A phenylalanine on a β-strand of the target lay at the heart of the site, within reach of both a strand and a helix of the starting 63-residue minibinder. The target was HesB, an Fe-S cluster assembly protein from Microbispora. All structures here were modelled, so every effect on binding is a prediction rather than a measurement.

Target sequence: MLTLTDRAVQAIRDLMVGEYLPKRAGLRISALPGEAAGLEFSLVSAPSPGDEVLDRSDVRVFLEPEAAGLLRDRTLDVHTGPGGRPTFQFTPES

Starting binder: MEEKFKFKEEKKRVSIYIKEKGGHYYAYIYDDGDNIPIVVKAKTEKQLALLLKLALAILRFLQ

The predicted pose of the binder on its target:
Amino acid sequence: MLTLTDRAVQAIRDLMVGEYLPKRAGLRISALPGEAAGLEFSLVSAPSPGDEVLDRSDVRVFLEPEAAGLLRDRTLDVHTGPGGRPTFQFTPES
Amino acid sequence: MEEKFKFKEEKKRVSIYIKEKGGHYYAYIYDDGDNIPIVVKAKTEKQLALLLKLALAILRFLQ
């Protein structure tokens, strides 16, 4: 299962604030149709059937099963980058 | 109106092509030496920028 740190949750929330999204909206990561190992990232109004749902406070991430396998046992974190901008980072589970 | 640009990082080169189609923005992100894209789909430029940052982080991880 993909793990989100508190900093990652906050960064996703902050970056989505001010968007007019439905209450069940979230970030979806899915496999590209007909593409081996290709991924698609999109904001969707609701999860699709069979999606893995990561629900942390008011932040939702939806993972198609194939994408969930690629991100299994990883941690998404965030650090303050150049200019004070968030920098997403994946780290190995340890 | 479509715009295309290339994005380069000091440690790794990626190519990013942005296309507007059907009321959505699409960004196609290719790793140098790899022909399998990561695709970002968004309705607004602000959402596109957010999703691009995340997709680039995943691309680096999957290397």

That phenylalanine was the target's Phe41. The binder's third strand paired with the target's backbone at Leu39 and Phe41, while its helix lay across a hydrophobic surface that included the target's Phe41, Phe88 and Phe90. Below, substituted positions always belong to the binder, and the residues they touched belong to the target.

## Variant 1: I58Q

In the binder's helix, Ile58 rested against Phe41 and Phe90. I58Q was inferior to the starting design by the score. The model could not place the variant reliably, but a polar amide was probably a poor partner for two aromatic rings.

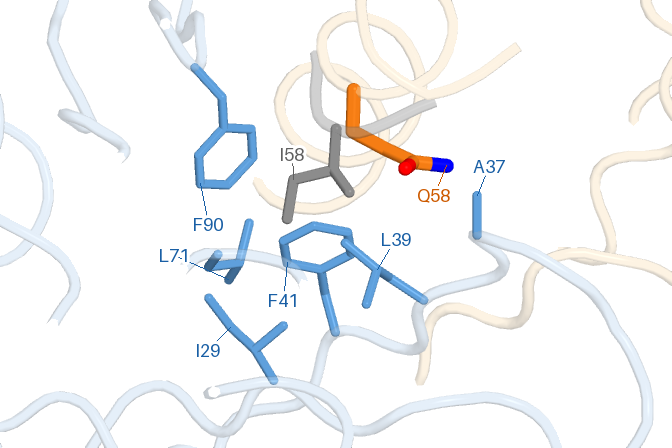
I58Q, with the old side chain in gray, the new one in orange, and target residues including Phe41 and Phe90 in blue. Dashes in these pictures mark polar contacts in a single prediction; a bond that most other predictions lack is treated as absent in the text.

## Variant 2: K41H+A55L

Both substitutions involved the target's Phe41: Lys41, on the third strand, hydrogen-bonded to it backbone to backbone, and Ala55 touched it from the helix. The pair was predicted to impair binding, and no dependable pose emerged. Leucine may have crowded the ring, although the histidine could also have been responsible.

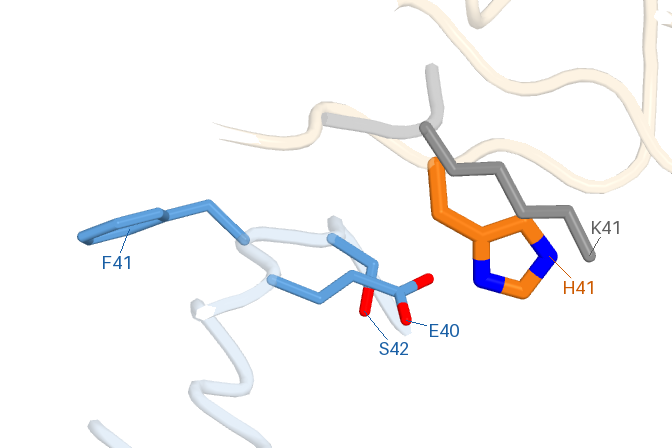
K41H beside the target's Glu40, Phe41 and Ser42.

## Variant 3: L54A+L62F

Leu54 reached from the helix to Leu27, Phe41, Leu76 and Phe88, whereas Leu62, near the helix end, had no consistent partner. By the model, this variant was less likely to bind, and its placement was uncertain. Trimming so central a leucine plausibly left a cavity, though that substitution was not tested alone.

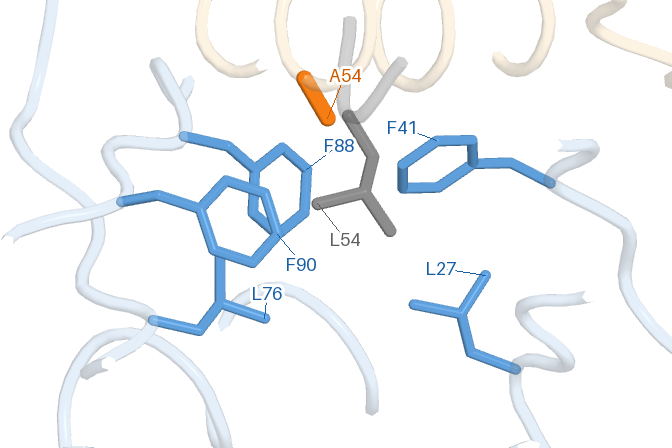
L54A among the target's Leu27, Phe41, Leu76 and Phe88.

## Variant 4: Q47R+K53R

Early in the helix, Gln47 lay against Glu19 and Leu43, while Lys53 only grazed Arg85, Pro86 and Phe88. The double arginine variant scored as inferior. Without a trustworthy pose, there was no telling whether Arg47 lacked room or Arg53 was repelled by the target's Arg85.

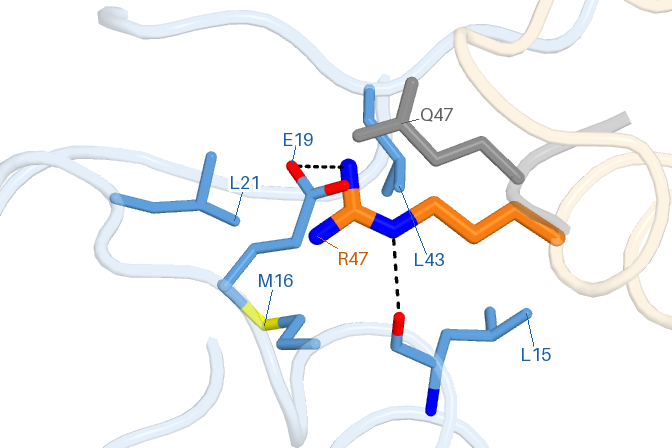
Q47R near the target's Met16, Glu19 and Leu43.

## Variant 5: Q47M+A57L

Methionine replaced the glutamine beside Glu19 and Leu43, and leucine replaced Ala57, a helix residue resting on Phe88. The model predicted impaired binding and settled on no clear arrangement. Position 57 may have been too tight for leucine, or position 47 may have needed its amide.

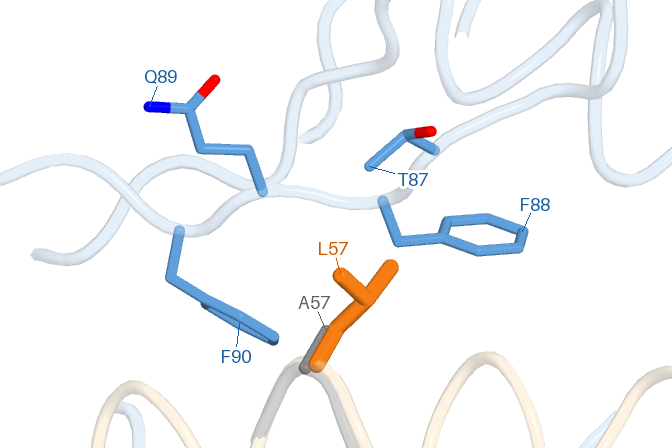
A57L, laid onto the earlier design's pose, by the target's Phe88, Gln89 and Phe90.

## Variant 6: L51N+F61L

Within the helix, Leu51 touched Ser42, and Phe61 leaned on Arg74 and Phe90. Substituting both made binding less likely by the model, so the starting design remained the running best. No reliable contacts could be read, though partly burying a polar asparagine was one possible cost.

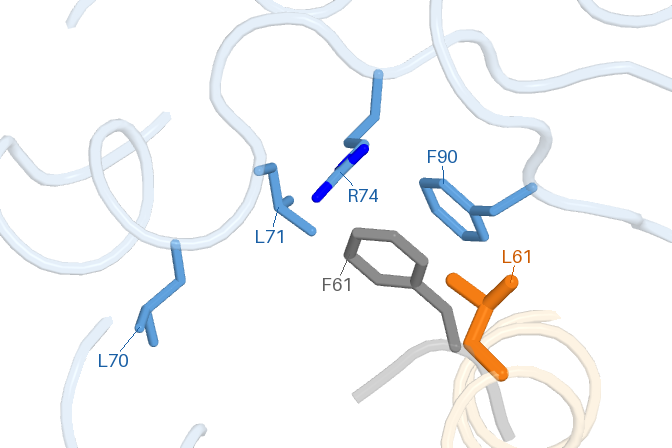
F61L, laid onto the earlier design's pose, near the target's Leu71, Arg74 and Phe90.

## Variant 7: L54I+I58F

These substitutions sat a helical turn apart, where Leu54 had met Leu27, Phe41, Leu76 and Phe88, and Ile58 had met Phe41 and Phe90. The variant was far superior by the score and became the running best.

Ile54 now touched Phe41, Phe88 and Phe90, and Phe58 spread across Leu39, Phe41, Leu71 and Phe90. Elsewhere, the binder's Pro37 gained a backbone hydrogen bond with Leu39, and its Thr44 bonded to Glu19. The larger ring probably filled the hydrophobic surface better and helped seat the strand, but the credit belonged to the pair.

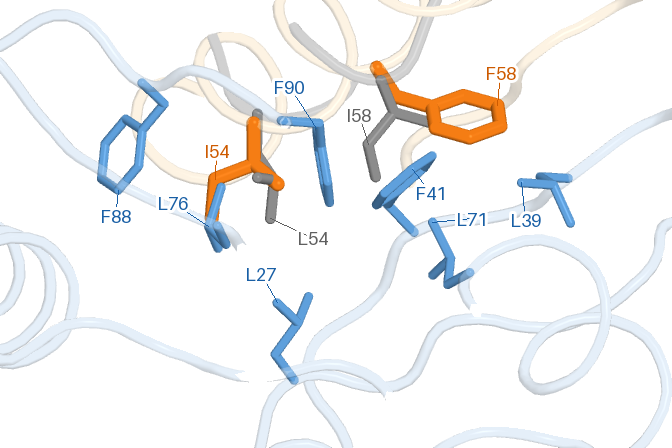
L54I+I58F against the target's Leu39, Phe41, Leu71, Phe88 and Phe90.

## Variant 8: F7D+Q47E

Phe7, in a loop, had no lasting target contact, while Gln47 by now touched Met16 and Leu43 and hydrogen-bonded to Glu19. Introducing the two acids was predicted to impair binding severely.

Glu47 kept only Leu43, the pose shifted, and the binder's Thr44 and Lys46 lost their hydrogen bonds to Glu19 and Val17, respectively. Repulsion between Glu47 and the target's Glu19 seemed the likeliest cause, although Asp7 might have disturbed the binder's own fold.

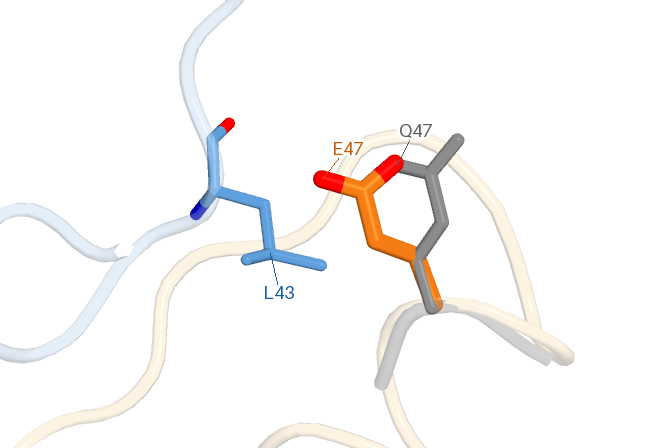
Q47E beside the target's Leu43, with the old binder laid onto the new pose.

## Variant 9: A49D+F61M

Ala49 had no regular partner on the target, and Phe61, farther along the helix, touched Arg74 and Phe90. By the model, the variant was more likely to bind, and both substitutions were carried forward.

Met61 kept those partners and added Leu71, while Asp49 merely brushed Leu15. The binder's Leu51 also gained Phe41 and its Ile54 gained Leu27, though its Leu50 lost Leu15. A flexible methionine may have let the helix settle more closely, but its effect was not separated from the aspartate's.

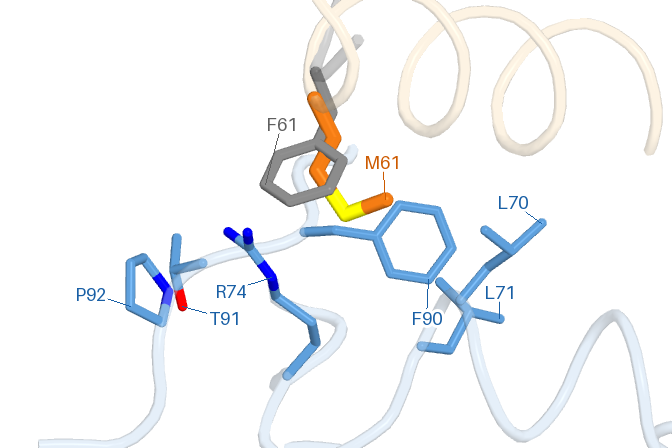
F61M among the target's Leu70, Leu71, Arg74 and Phe90.

## Variant 10: K46R

Near the start of the helix, Lys46 hydrogen-bonded to the backbone of Val17 and lay against Glu19. K46R left the score essentially unchanged and was not kept. Arginine preserved both interactions and added a bond to the backbone of Leu15, which perhaps gained little in competition with water.

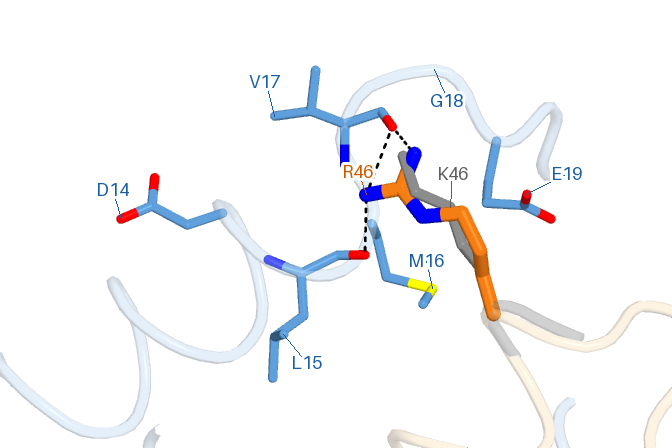
K46R alongside the target's Leu15, Val17 and Glu19.

## Variant 11: D49E+L50I

Of these helix neighbors, Asp49 skimmed Leu15, and Leu50 nestled among Ile12, Met16 and Phe88. The variant proved inferior by the score. Glu49 found no stable partner, and Ile50 touched Leu15 and Met16 but missed Ile12 and Phe88. Isoleucine branches closer to the backbone and may have lacked leucine's reach, though the glutamate could have contributed.

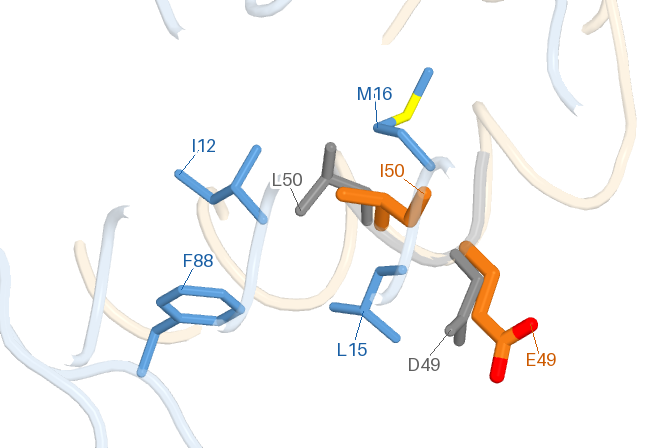
D49E+L50I near the target's Ile12, Leu15, Met16 and Phe88.

## Variant 12: K41L+A55H

The binder's Lys41 still paired with the backbone of Phe41, and Ala55 still sat against that residue. With leucine and histidine in their places, the model made binding far less likely.

His55 kept touching Phe41, but Leu41 lost the backbone bond, and the binder's Pro37 lost its own bond to Leu39. Since leucine offers the same backbone groups as lysine, the bulky histidine may have pried the strands apart, although neither substitution was isolated.

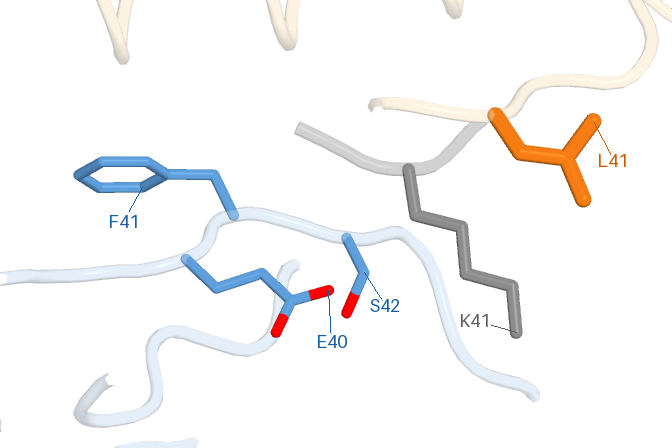
K41L opposite the target's Glu40, Phe41 and Ser42.

## Variant 13: A57F

Ala57 lay close against Phe88, Gln89 and Phe90. A57F was predicted to impair binding. The ring found a broad set of partners, including Ile12, Leu15, Leu76 and Phe88, but the binder shifted, and its Thr44 and Lys46 lost their hydrogen bonds. Apparently a large side chain fitted here only by displacing the helix, consistent with the earlier variant containing A57L.

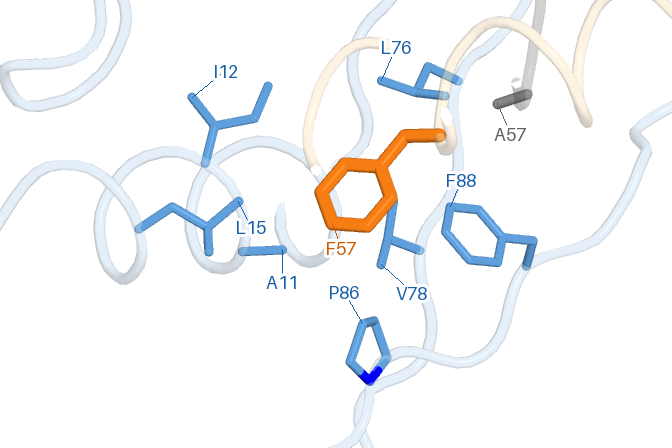
A57F among the target's Ile12, Leu15, Leu76, Val78 and Phe88.

## Variant 14: V40A+K41Q

On the third strand, Val40 made only glancing contact with Phe41, and Lys41 bonded to its backbone. This pair was inferior to the running best by the score. Both interactions survived, and the small changes elsewhere offered no clear explanation. Alanine's weaker preference for β-strands may have mattered.

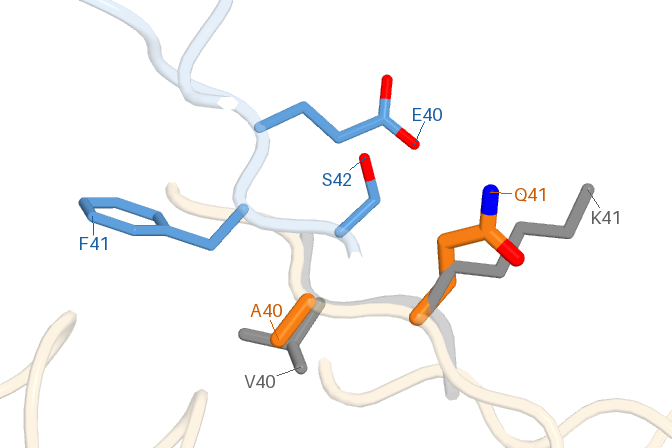
V40A+K41Q next to the target's Glu40, Phe41 and Ser42.

## Variant 15: F58Y

Phe58 was surrounded by Leu39, Phe41, Leu70, Leu71 and Phe90. Adding a hydroxyl through F58Y was predicted to improve binding, and this became the running best. Tyrosine kept all those partners except Leu70 and hydrogen-bonded to the backbone of Ala37. The gain probably came from anchoring the ring's tip to a target loop while preserving its hydrophobic packing.

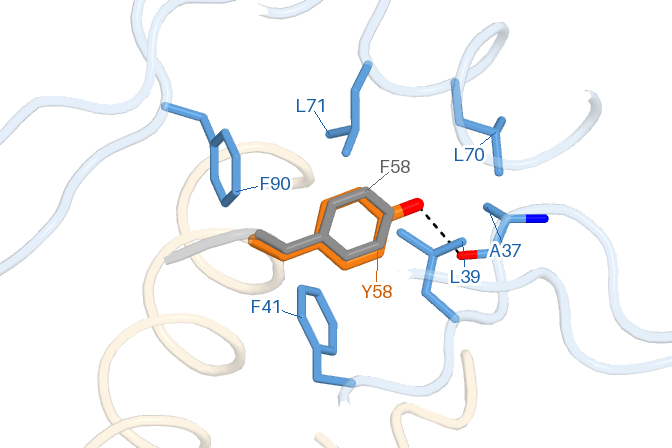
F58Y with the target's Ala37, Leu39, Phe41, Leu71 and Phe90.

## Variant 16: L51V

By this stage, Leu51 contacted Leu27, Phe41, Ser42 and Leu43. L51V was about as likely to bind, by the model, and leucine stayed. Valine reached the same residues, and the binder's Lys41 gained a backbone bond with Leu43 as other contacts came and went. The position seemed to tolerate a smaller nonpolar side chain.

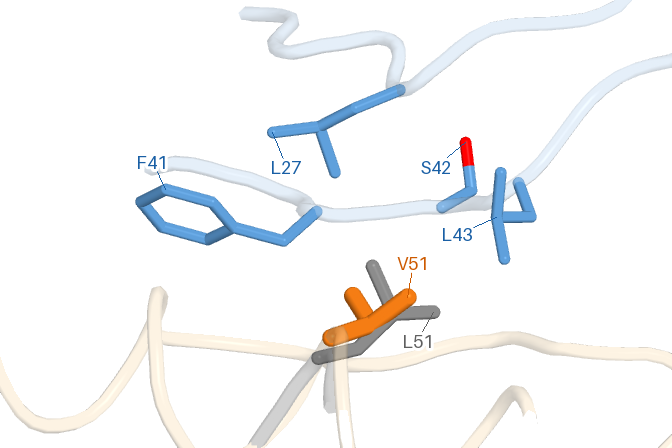
L51V against the target's Leu27, Phe41, Ser42 and Leu43.

## Variant 17: V14L+V39Y

Val14, on the first strand, made no persistent target contact. Val39, on the third, touched Leu32 and Glu40 and paired with the backbone of Leu39 and Phe41. The variant was superior by the score, and both substitutions were kept.

Tyr39 retained Leu32 and the backbone bonds but not Glu40, Leu14 remained without a partner, and the binder's Leu62 picked up Ala37. These contacts did not clearly explain the gain or assign it to either substitution.

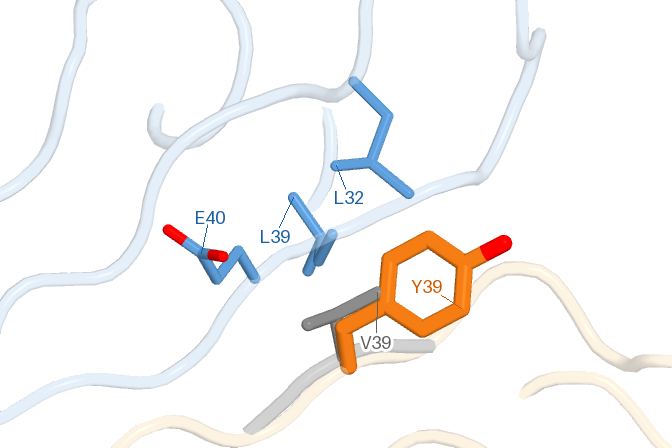
V39Y beside the target's Leu32, Leu39 and Glu40.

## The overall best and what the target favored

The best design carried V14L+V39Y+A49D+L54I+I58Y+F61M. It was far superior to the start by the score, and its interface was modelled with confidence.

Final binder: MEEKFKFKEEKKRLSIYIKEKGGHYYAYIYDDGDNIPIYVKAKTEKQLDLLLKIALAYLRMLQ

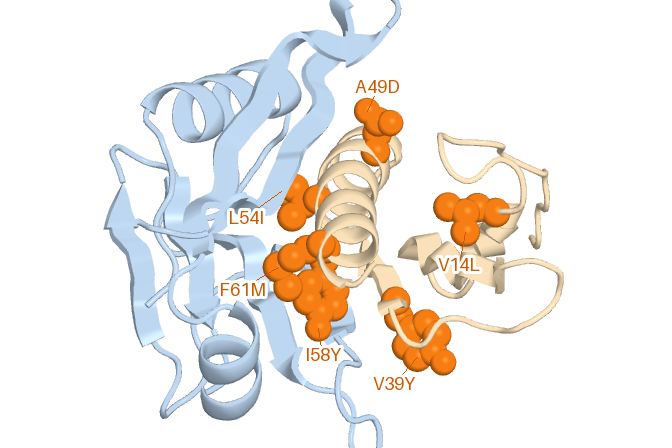
The final complex, with the target in pale blue, the binder in pale orange, and side chains that differ from the start as orange spheres.

The predictions favored a binder that engaged the target's Phe41 in two ways. Binder positions 37, 39 and 41 paired with the backbone of the target's strand, while the helix covered Phe41, Phe88 and Phe90. That helical face did best with leucine at 50, leucine or valine at 51, isoleucine at 54, small alanines at 55 and 57, and methionine at 61, though most of these were tested only in pairs. The clearest single gain was tyrosine at 58, which combined aromatic packing with a bond to the backbone of the target's Ala37.

At the polar rim, the predictions favored the binder's Thr44 and Gln47 as hydrogen-bond partners for the target's Glu19, with lysine or arginine at 46 reaching the nearby backbone. They argued against an acid at 47, small polar side chains on the hydrophobic face, truncation at 54, and extra bulk at 55 or 57, where new contacts could come at the expense of the strand pairing or the rim's hydrogen bonds.